Biochemist: The target is a DHHA1 domain-containing protein from Gammaproteobacteria.

Target sequence: MKRRLVIGGHDVPVASLPYTLTSDAGHLMAQGETFAACYWDTPDGRVFSLRSADEGLDVSEIAKQYGGGGHRNASGFRVPFGHELTK

Starting nanobody, numbered sequentially like the target: QVQLVESGGGVVQAGGSLRLSCAASGSISGIASSAWYRQAPGNVRRLVAAIDSEGRPTNYEDSVRGRFTISRDNAENTVSLQMNSLKPEDTAIYYCNVLVTGRPDSALIDSWGQGTQVTVSS

Backbone model:
Amino acid sequence: MKRRLVIGGHDVPVASLPYTLTSDAGHLMAQGETFAACYWDTPDGRVFSLRSADEGLDVSEIAKQYGGGGHRNASGFRVPFGHELTK
Amino acid sequence: QVQLVESGGGVVQAGGSLRLSCAASGSISGIASSAWYRQAPGNVRRLVAAIDSEGRPTNYEDSVRGRFTISRDNAENTVSLQMNSLKPEDTAIYYCNVLVTGRPDSALIDSWGQGTQVTVSS
């Protein structure tokens, strides 16, 4: 399922996907966008995988706003259930 | 694959200290975040402390603030939890959690340790 959310102040495409698919799907979704996000749920919260193209944003800076991090084009974070990004 | 090895748990008297360590290994290109969770008997697993990719603590459970310190050692891909002034209510299984970016495509992997028992006797 694809939709859009505001993450780090940016309106971006988002998909709920198994973690094994998030790298390829996130890369494709990020084309022409500031970045894209894929997420999956665990018992301990929602994990977001962020991807950007080289012309997009540094997703490590976005992920750090949520206590995560990573590389410029591939980063992630977890939020607890109840967080605005889980609603 | 990513493996986490936890150490440092055990039995300690109230008021004492323990240091938990968690070393990550495997096909890792980076660490997005690290955390310690704990699960007391009859309770759900809850966040204790979290630290971001730059080594800045981002969260502490209220009951441990000022007593526990989360830290990381980038050279060893290790996250630690220094637990001081331990109380019987800190008794739980402590789990290391690391969000890593794996090789080669930097896929995000949610990795968990097996858990280590901490028992604080009064």
């Amino acid at each position: 399922m694809k939709r859009r959310l505001v993450i780090g102040g940016h309106d971006v495409p988002v998909a709920s996907l198994p973690y094994t698919l998030t790298s390829d799907a996130g890369h494709l979704m990020a084309q022409g966008e500031t970045f894209a996000a894929c997420y999956w749920d665990t018992p301990d919260g929602r994990v977001f995988s962020l991807r950007s193209a080289d012309e997009g944003l540094d997703v490590s800076e976005i992920a750090k706003q949520y206590g995560g991090g990573g590389h410029r084009n591939a980063s992630g974070f977890r939020v607890p259930f109840g967080h605005e990004l889980t609603k | 694959q990513v493996q986490l090895v936890e150490s440092g748990g055990g039995v300690v008297q109230a008021g004492g200290s323990l240091r938990l360590s968690c070393a990550a290994s495997g096909s890792i290109s980076g660490i997005a975040s690290s955390a310690w969770y704990r699960q007391a008997p009859g309770n759900v697993r809850r966040l204790v402390a979290a630290i971001d990719s730059e080594g800045r603590p981002t969260n502490y459970e209220d009951s441990v603030r000022g007593r526990f310190t989360i830290s990381r050692d980038n050279a060893e891909n290790t996250v630690s939890l220094q637990m001081n002034s331990l109380k019987p209510e800190d008794t739980a299984i402590y789990y290391c959690n690391v969000l890593v970016t794996g090789r080669p495509d930097s896929a995000l992997i949610d990795s968990w340790g097996q858990g280590t028992q901490v028992t604080v006797s009064s």

Structural biologist: Every structure here is modeled, so each effect on binding is a prediction rather than a measurement.

Biochemist: Is Ser106→Trp in the binder's CDR3 likely to strengthen binding?

Structural biologist: No, it probably weakens it greatly. The serine's backbone hydrogen-bonds to target Arg51, whereas the tryptophan variant has no reliable pose. The bulky ring may not fit there.

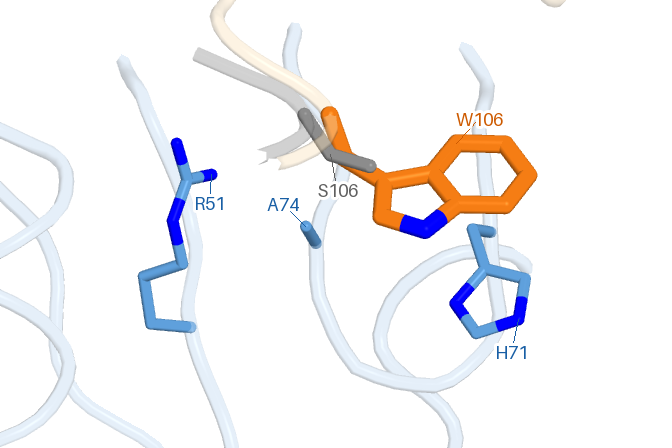
Ser106→Trp near target Arg51, His71 and Ala74, with the old side chain gray, the new one orange and target residues blue. Here and below, any dashes link polar atoms that lie close in one sampled model; the description keeps to bonds found in a majority of the models.

Biochemist: What's the likely effect of Asp52→Asn in CDR2 with Ala107→Gln in CDR3?

Structural biologist: Likely a gain in binding, making this the running best. Position 52 loosens against target Gly67, while the longer glutamine brushes target Tyr19 and Thr20 as well as Ser23 and Arg51. Such light contacts don't explain the gain, and neither substitution can be credited alone.

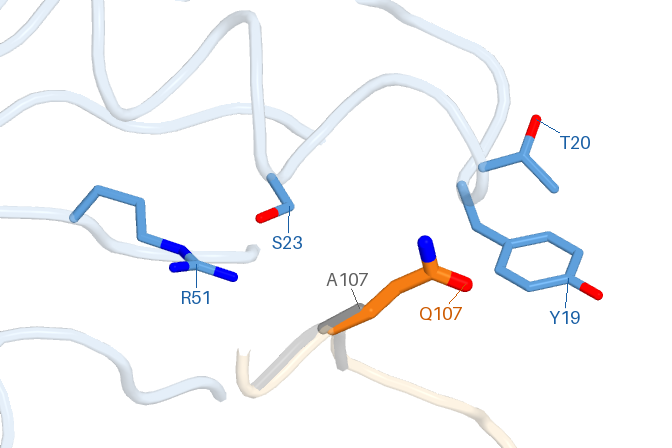
Ala107→Gln with target Tyr19, Thr20, Ser23 and Arg51.

Biochemist: What happens to binding when the binder carries Ser33→Phe in CDR1 and Ser53→Ala in CDR2?

Structural biologist: It probably deteriorates sharply. Both serines graze the target's glycine loop, Gly67 to Gly70, and the variant has no dependable placement. Added bulk or a lost hydroxyl could be responsible.

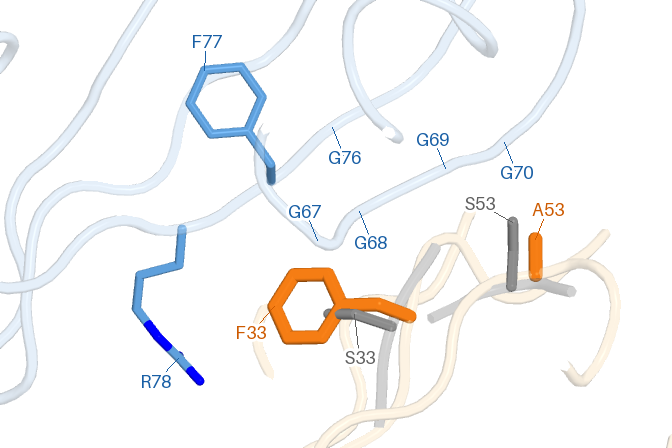
Ser33→Phe and Ser53→Ala with target Gly67 to Gly70 and Gly76 to Arg78.

Biochemist: Is Leu99→Glu in CDR3 likely to strengthen binding?

Structural biologist: No, it probably weakens it severely. Leucine rests on target Val47 and Phe77, and with glutamate no convincing complex forms. Burying a charge on that hydrophobic patch is presumably costly.

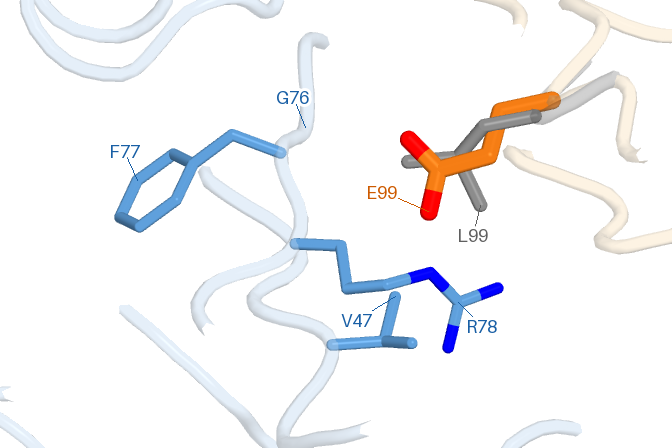
Leu99→Glu, overlaid on the earlier pose, with target Val47, Phe77 and Arg78.

Biochemist: What's the likely effect of Ser29→Asp in CDR1?

Structural biologist: Likely a gain, and it becomes the running best. Aspartate keeps serine's hydrogen bonding to target His71, backbone included, and also presses against that residue. A carboxylate may be a better partner for the histidine.

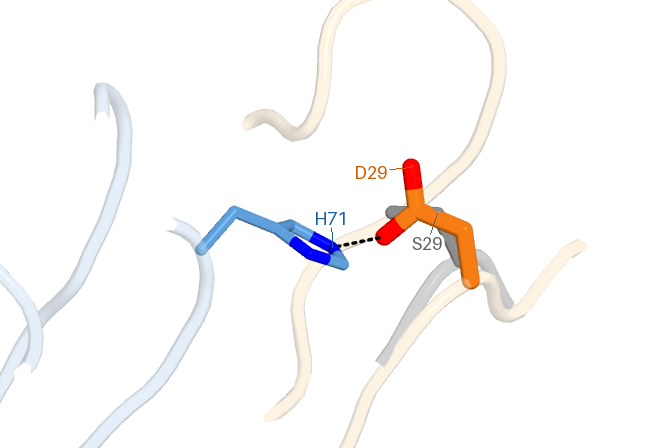
Ser29→Asp beside target His71.

Biochemist: What happens to binding with Ala32→Gln in CDR1?

Structural biologist: It probably deteriorates badly. Alanine lies against target Gly69, their backbones hydrogen-bonded, while the glutamine variant finds no credible pose. So close an approach seems to leave little room for a longer side chain.

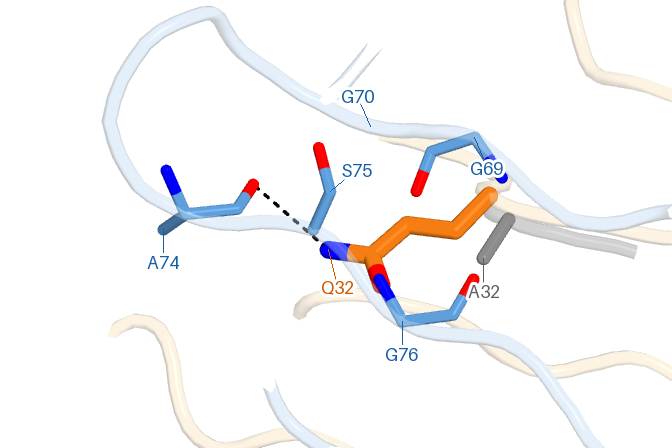
Ala32→Gln with target Gly69, Gly70 and Ala74 to Gly76.

Biochemist: Is Thr101→Leu in CDR3 likely to strengthen binding?

Structural biologist: Yes, likely, and it joins the running best. Leucine gives up threonine's hydrogen bond to target His71 but lies across both Gly70 and His71. Binder Ala32 shifts its packing from target Gly69 to Gly76, and binder Asp29 eases off His71 while staying hydrogen-bonded. Broader nonpolar contact apparently outweighs the lost bond.

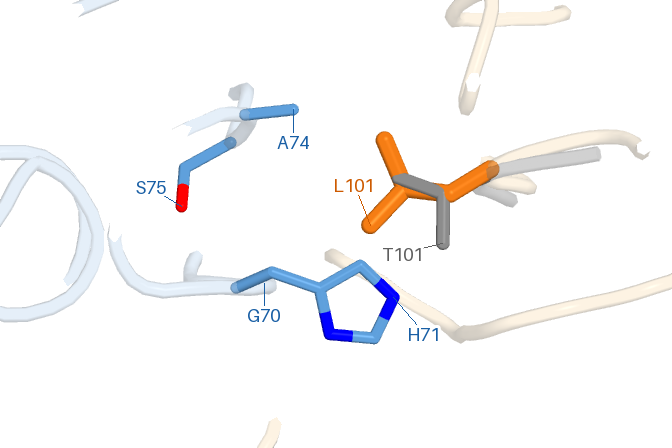
Thr101→Leu with target Gly70, His71, Ala74 and Ser75.

Biochemist: What's the likely effect of Asp29→Gln with Leu108→Lys in CDR3?

Structural biologist: Likely a large loss. Aspartate bonds to target His71, and leucine nestles among target Trp40, Val47, Ser49 and Gly76; the variant has no trustworthy pose. A charge on that largely nonpolar surface is a plausible cause, but the glutamine may contribute.

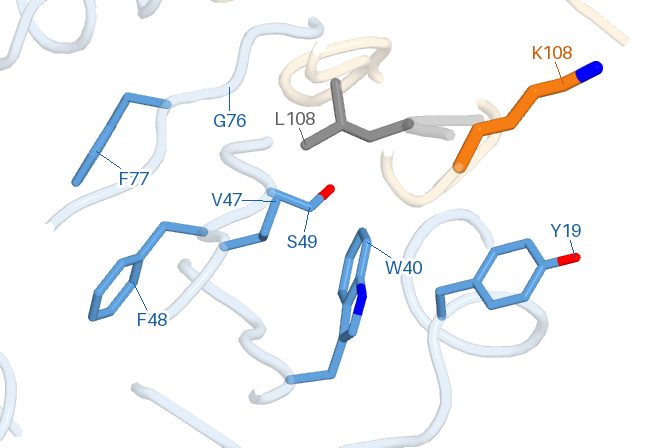
Leu108→Lys, overlaid on the earlier pose, with target Trp40, Val47, Ser49 and Gly76.

Biochemist: What happens to binding with Leu99→Ile?

Structural biologist: It probably deteriorates. Isoleucine keeps target Val47 but trades Phe77 for Arg78, and a new hydrogen bond from binder Asn97 to that arginine doesn't compensate. Shape seems to matter here alongside hydrophobicity.

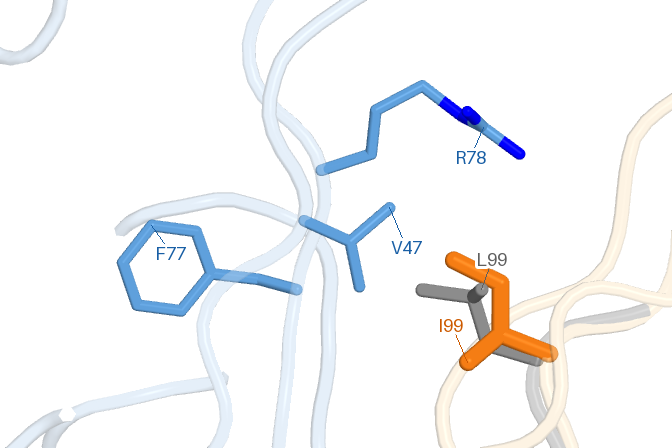
Leu99→Ile with target Val47, Phe77 and Arg78.

Biochemist: Is Asp29→Thr likely to strengthen binding?

Structural biologist: No, probably neutral, so aspartate stays. Threonine preserves the hydrogen bonding to target His71, though binder Gln107 loses a contact it now makes with target Thr20. Negative charge appears dispensable at 29.

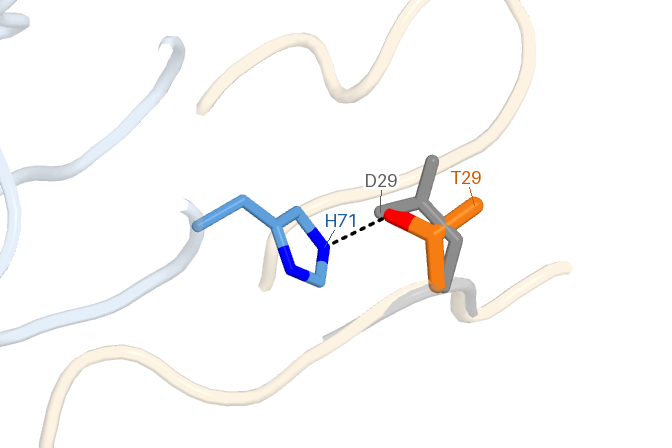
Asp29→Thr beside target His71.

Biochemist: What's the likely effect of Ala32→Ile with Leu108→Thr?

Structural biologist: Likely a large loss. Isoleucine touches more of the target's glycine loop but forfeits the backbone bond to Gly69. Threonine hydrogen-bonds to target Ser49 and keeps Trp40, yet leaves Val47 and Gly76. Binder Asp105 also loses hydrogen bonds to target Ser23 and Arg51. Either substitution could be responsible.

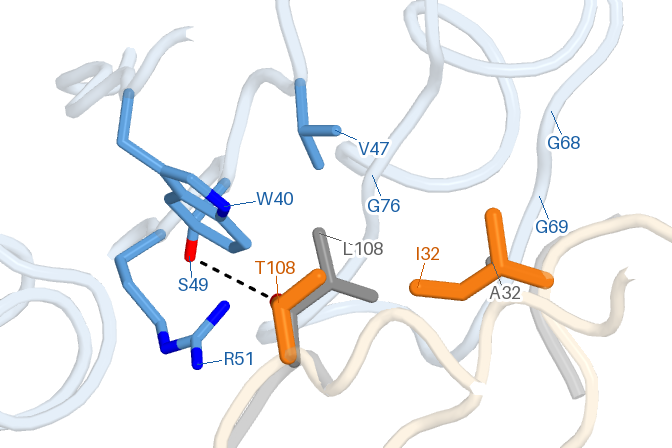
Ala32→Ile and Leu108→Thr with target Trp40, Val47, Ser49, Gly69 and Gly76.

Biochemist: What happens to binding with Gly30→Val in CDR1 and Asp110→Asn in CDR3?

Structural biologist: It probably deteriorates. Valine settles against target His71, which glycine only skims, but binder Asp29 loses its backbone bond there. Asparagine reduces the salt bridge with target Arg78 to a hydrogen bond. Either change might account for the decline.

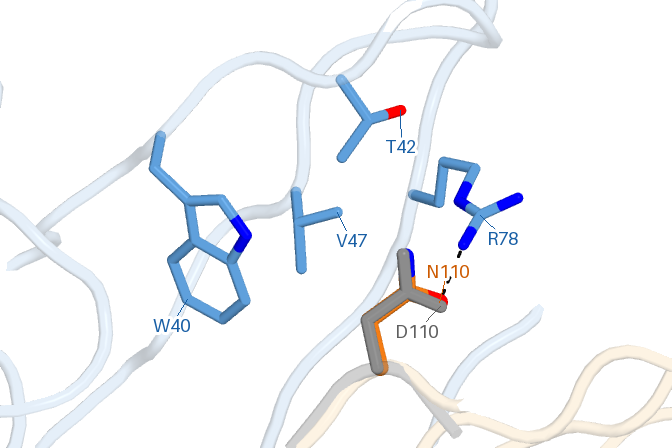
Asp110→Asn with target Trp40, Thr42, Val47 and Arg78.

Biochemist: Is Leu99→Gln likely to strengthen binding?

Structural biologist: No, it probably weakens it greatly. Leucine's fit on target Val47 and Phe77 gives way to an uncertain pose. Glutamine is uncharged, so polarity alone may be enough to spoil this patch.

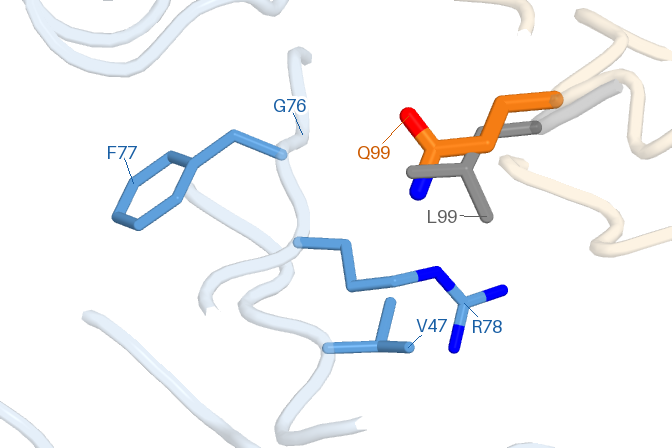
Leu99→Gln, overlaid on the earlier pose, with target Val47, Phe77 and Arg78.

Biochemist: What's the likely effect of Asn52→Met?

Structural biologist: Likely no real change, so asparagine stays. In the running best it rests on target Gly67; methionine does too, and also reaches Lys64. This site seems tolerant, with little reward for extra contact.

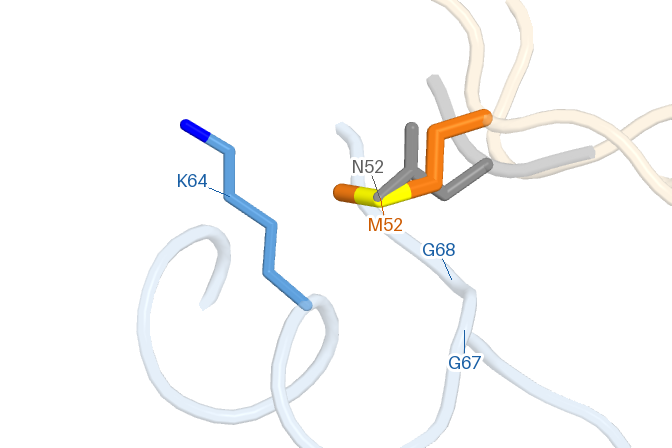
Asn52→Met with target Lys64, Gly67 and Gly68.

Biochemist: What happens to binding with Ile51→Tyr in CDR2?

Structural biologist: It probably stays level, and isoleucine is kept. Both residues hardly reach target Gly67. Binder Glu54 loses its salt bridge to target Lys64, but binder Ser53 and Arg56 move against that lysine, perhaps compensating.

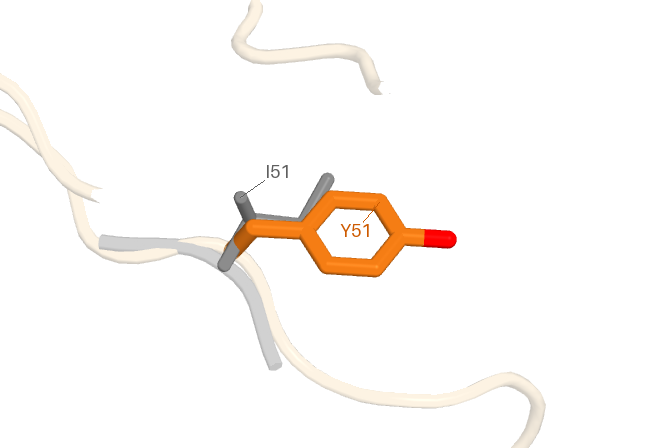
Ile51→Tyr, with no target residue close enough to draw.

Biochemist: Is Leu101→Asp likely to strengthen binding?

Structural biologist: No, it probably weakens it considerably. Aspartate leaves target Gly70 and His71 for a salt bridge with Arg51 and contacts with Ala74 and Ser75. Binder Asp29 loses its hydrogen bonding to His71 too. The new ion pair apparently cannot repay abandoning the histidine.

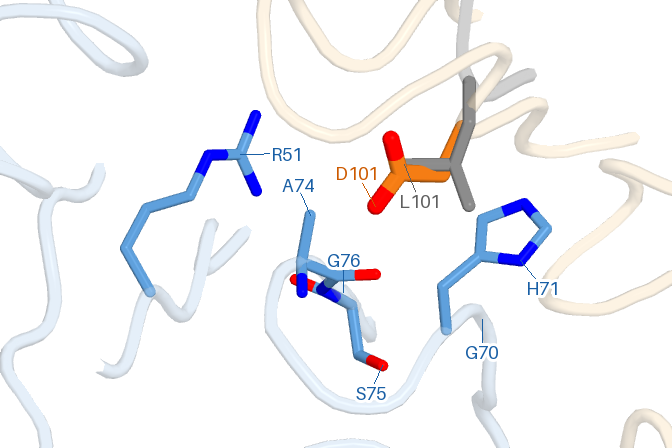
Leu101→Asp with target Arg51, Gly70, His71, Ala74 and Ser75.

Biochemist: What's the likely effect of Ala32→Val with Leu108→Ala?

Structural biologist: Likely a large loss. Valine touches target Gly69 without the backbone bond, and alanine retains only Trp40 from leucine's site. Binder Leu101 also slips off target His71. Crowding at 32 and a hollow at 108 are both plausible causes.

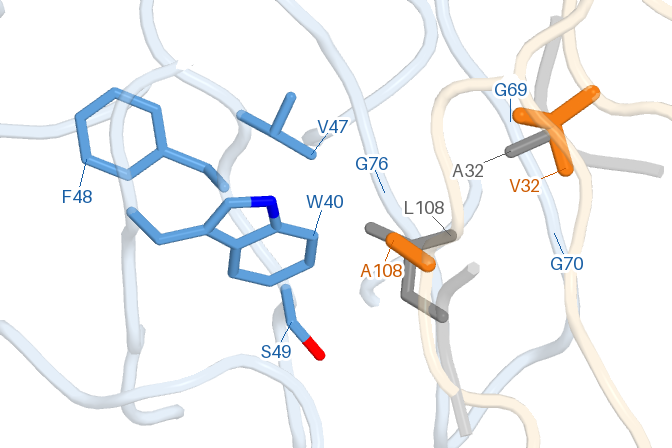
Ala32→Val and Leu108→Ala with target Trp40, Val47, Ser49, Gly69 and Gly76.

Biochemist: What happens to binding with Leu108→Ile and Asp110→Leu?

Structural biologist: It probably deteriorates steeply. Isoleucine keeps most of leucine's contacts, exchanging target Val47 for Ser75. Leucine at 110 gives up the salt bridge and scarcely meets target Arg78. That lost ion pair may matter, but the effects can't be separated.

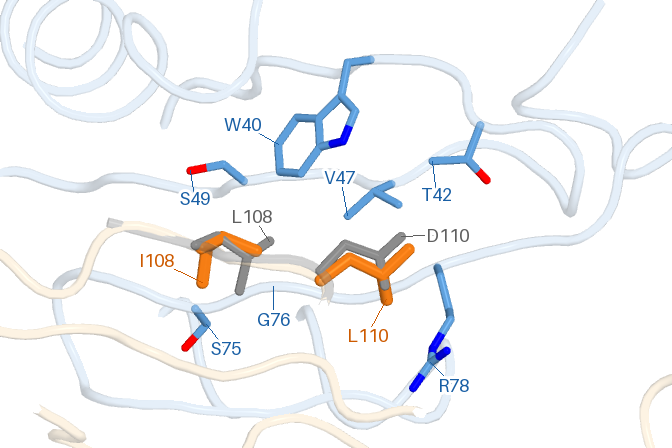
Leu108→Ile and Asp110→Leu with target Trp40, Val47, Ser49, Ser75 and Arg78.

Biochemist: Which design comes out best overall?

Structural biologist: The one from round seven, carrying Ser29→Asp, Asp52→Asn, Thr101→Leu and Ala107→Gln. It is predicted to bind far better than the start, with a confidently modeled interface.

Its sequence: QVQLVESGGGVVQAGGSLRLSCAASGSIDGIASSAWYRQAPGNVRRLVAAINSEGRPTNYEDSVRGRFTISRDNAENTVSLQMNSLKPEDTAIYYCNVLVLGRPDSQLIDSWGQGTQVTVSS

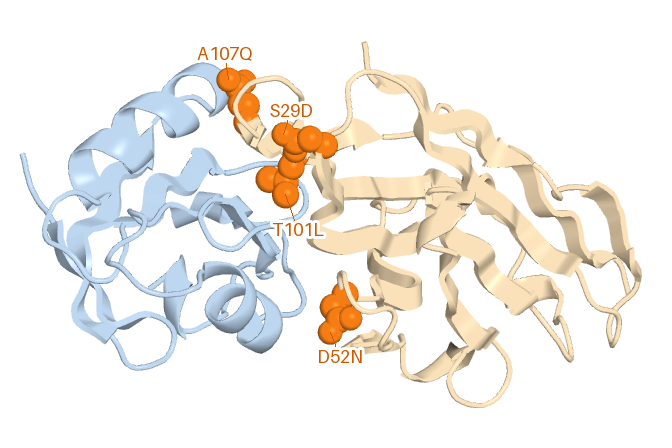
The final complex, with the target pale blue, the binder pale orange and the changed side chains as orange spheres.

Biochemist: What does this target want from a binder?

Structural biologist: The predictions favor leucine at binder positions 99, on target Val47 and Phe77, and 101, on Gly70 and His71. Leu108 beside target Trp40 and Asp110 bridging to Arg78 look worth keeping, though they change only alongside other substitutions.

Around these, the models favor a short hydrogen-bonding residue such as aspartate or threonine at 29, alanine at 32 against the glycine loop, and serine at 106, which with binder Asp105 holds target Arg51 through backbone bonds. Asn52 and Gln107 help as a pair, though 52 also accepts methionine. In the framework, binder Tyr37, Arg45 and Trp112 meet target Asp44, but are never varied.

The predictions argue against bulk at 32 or 106, polar residues or isoleucine at 99, and aspartate at 101, even when it gains a salt bridge.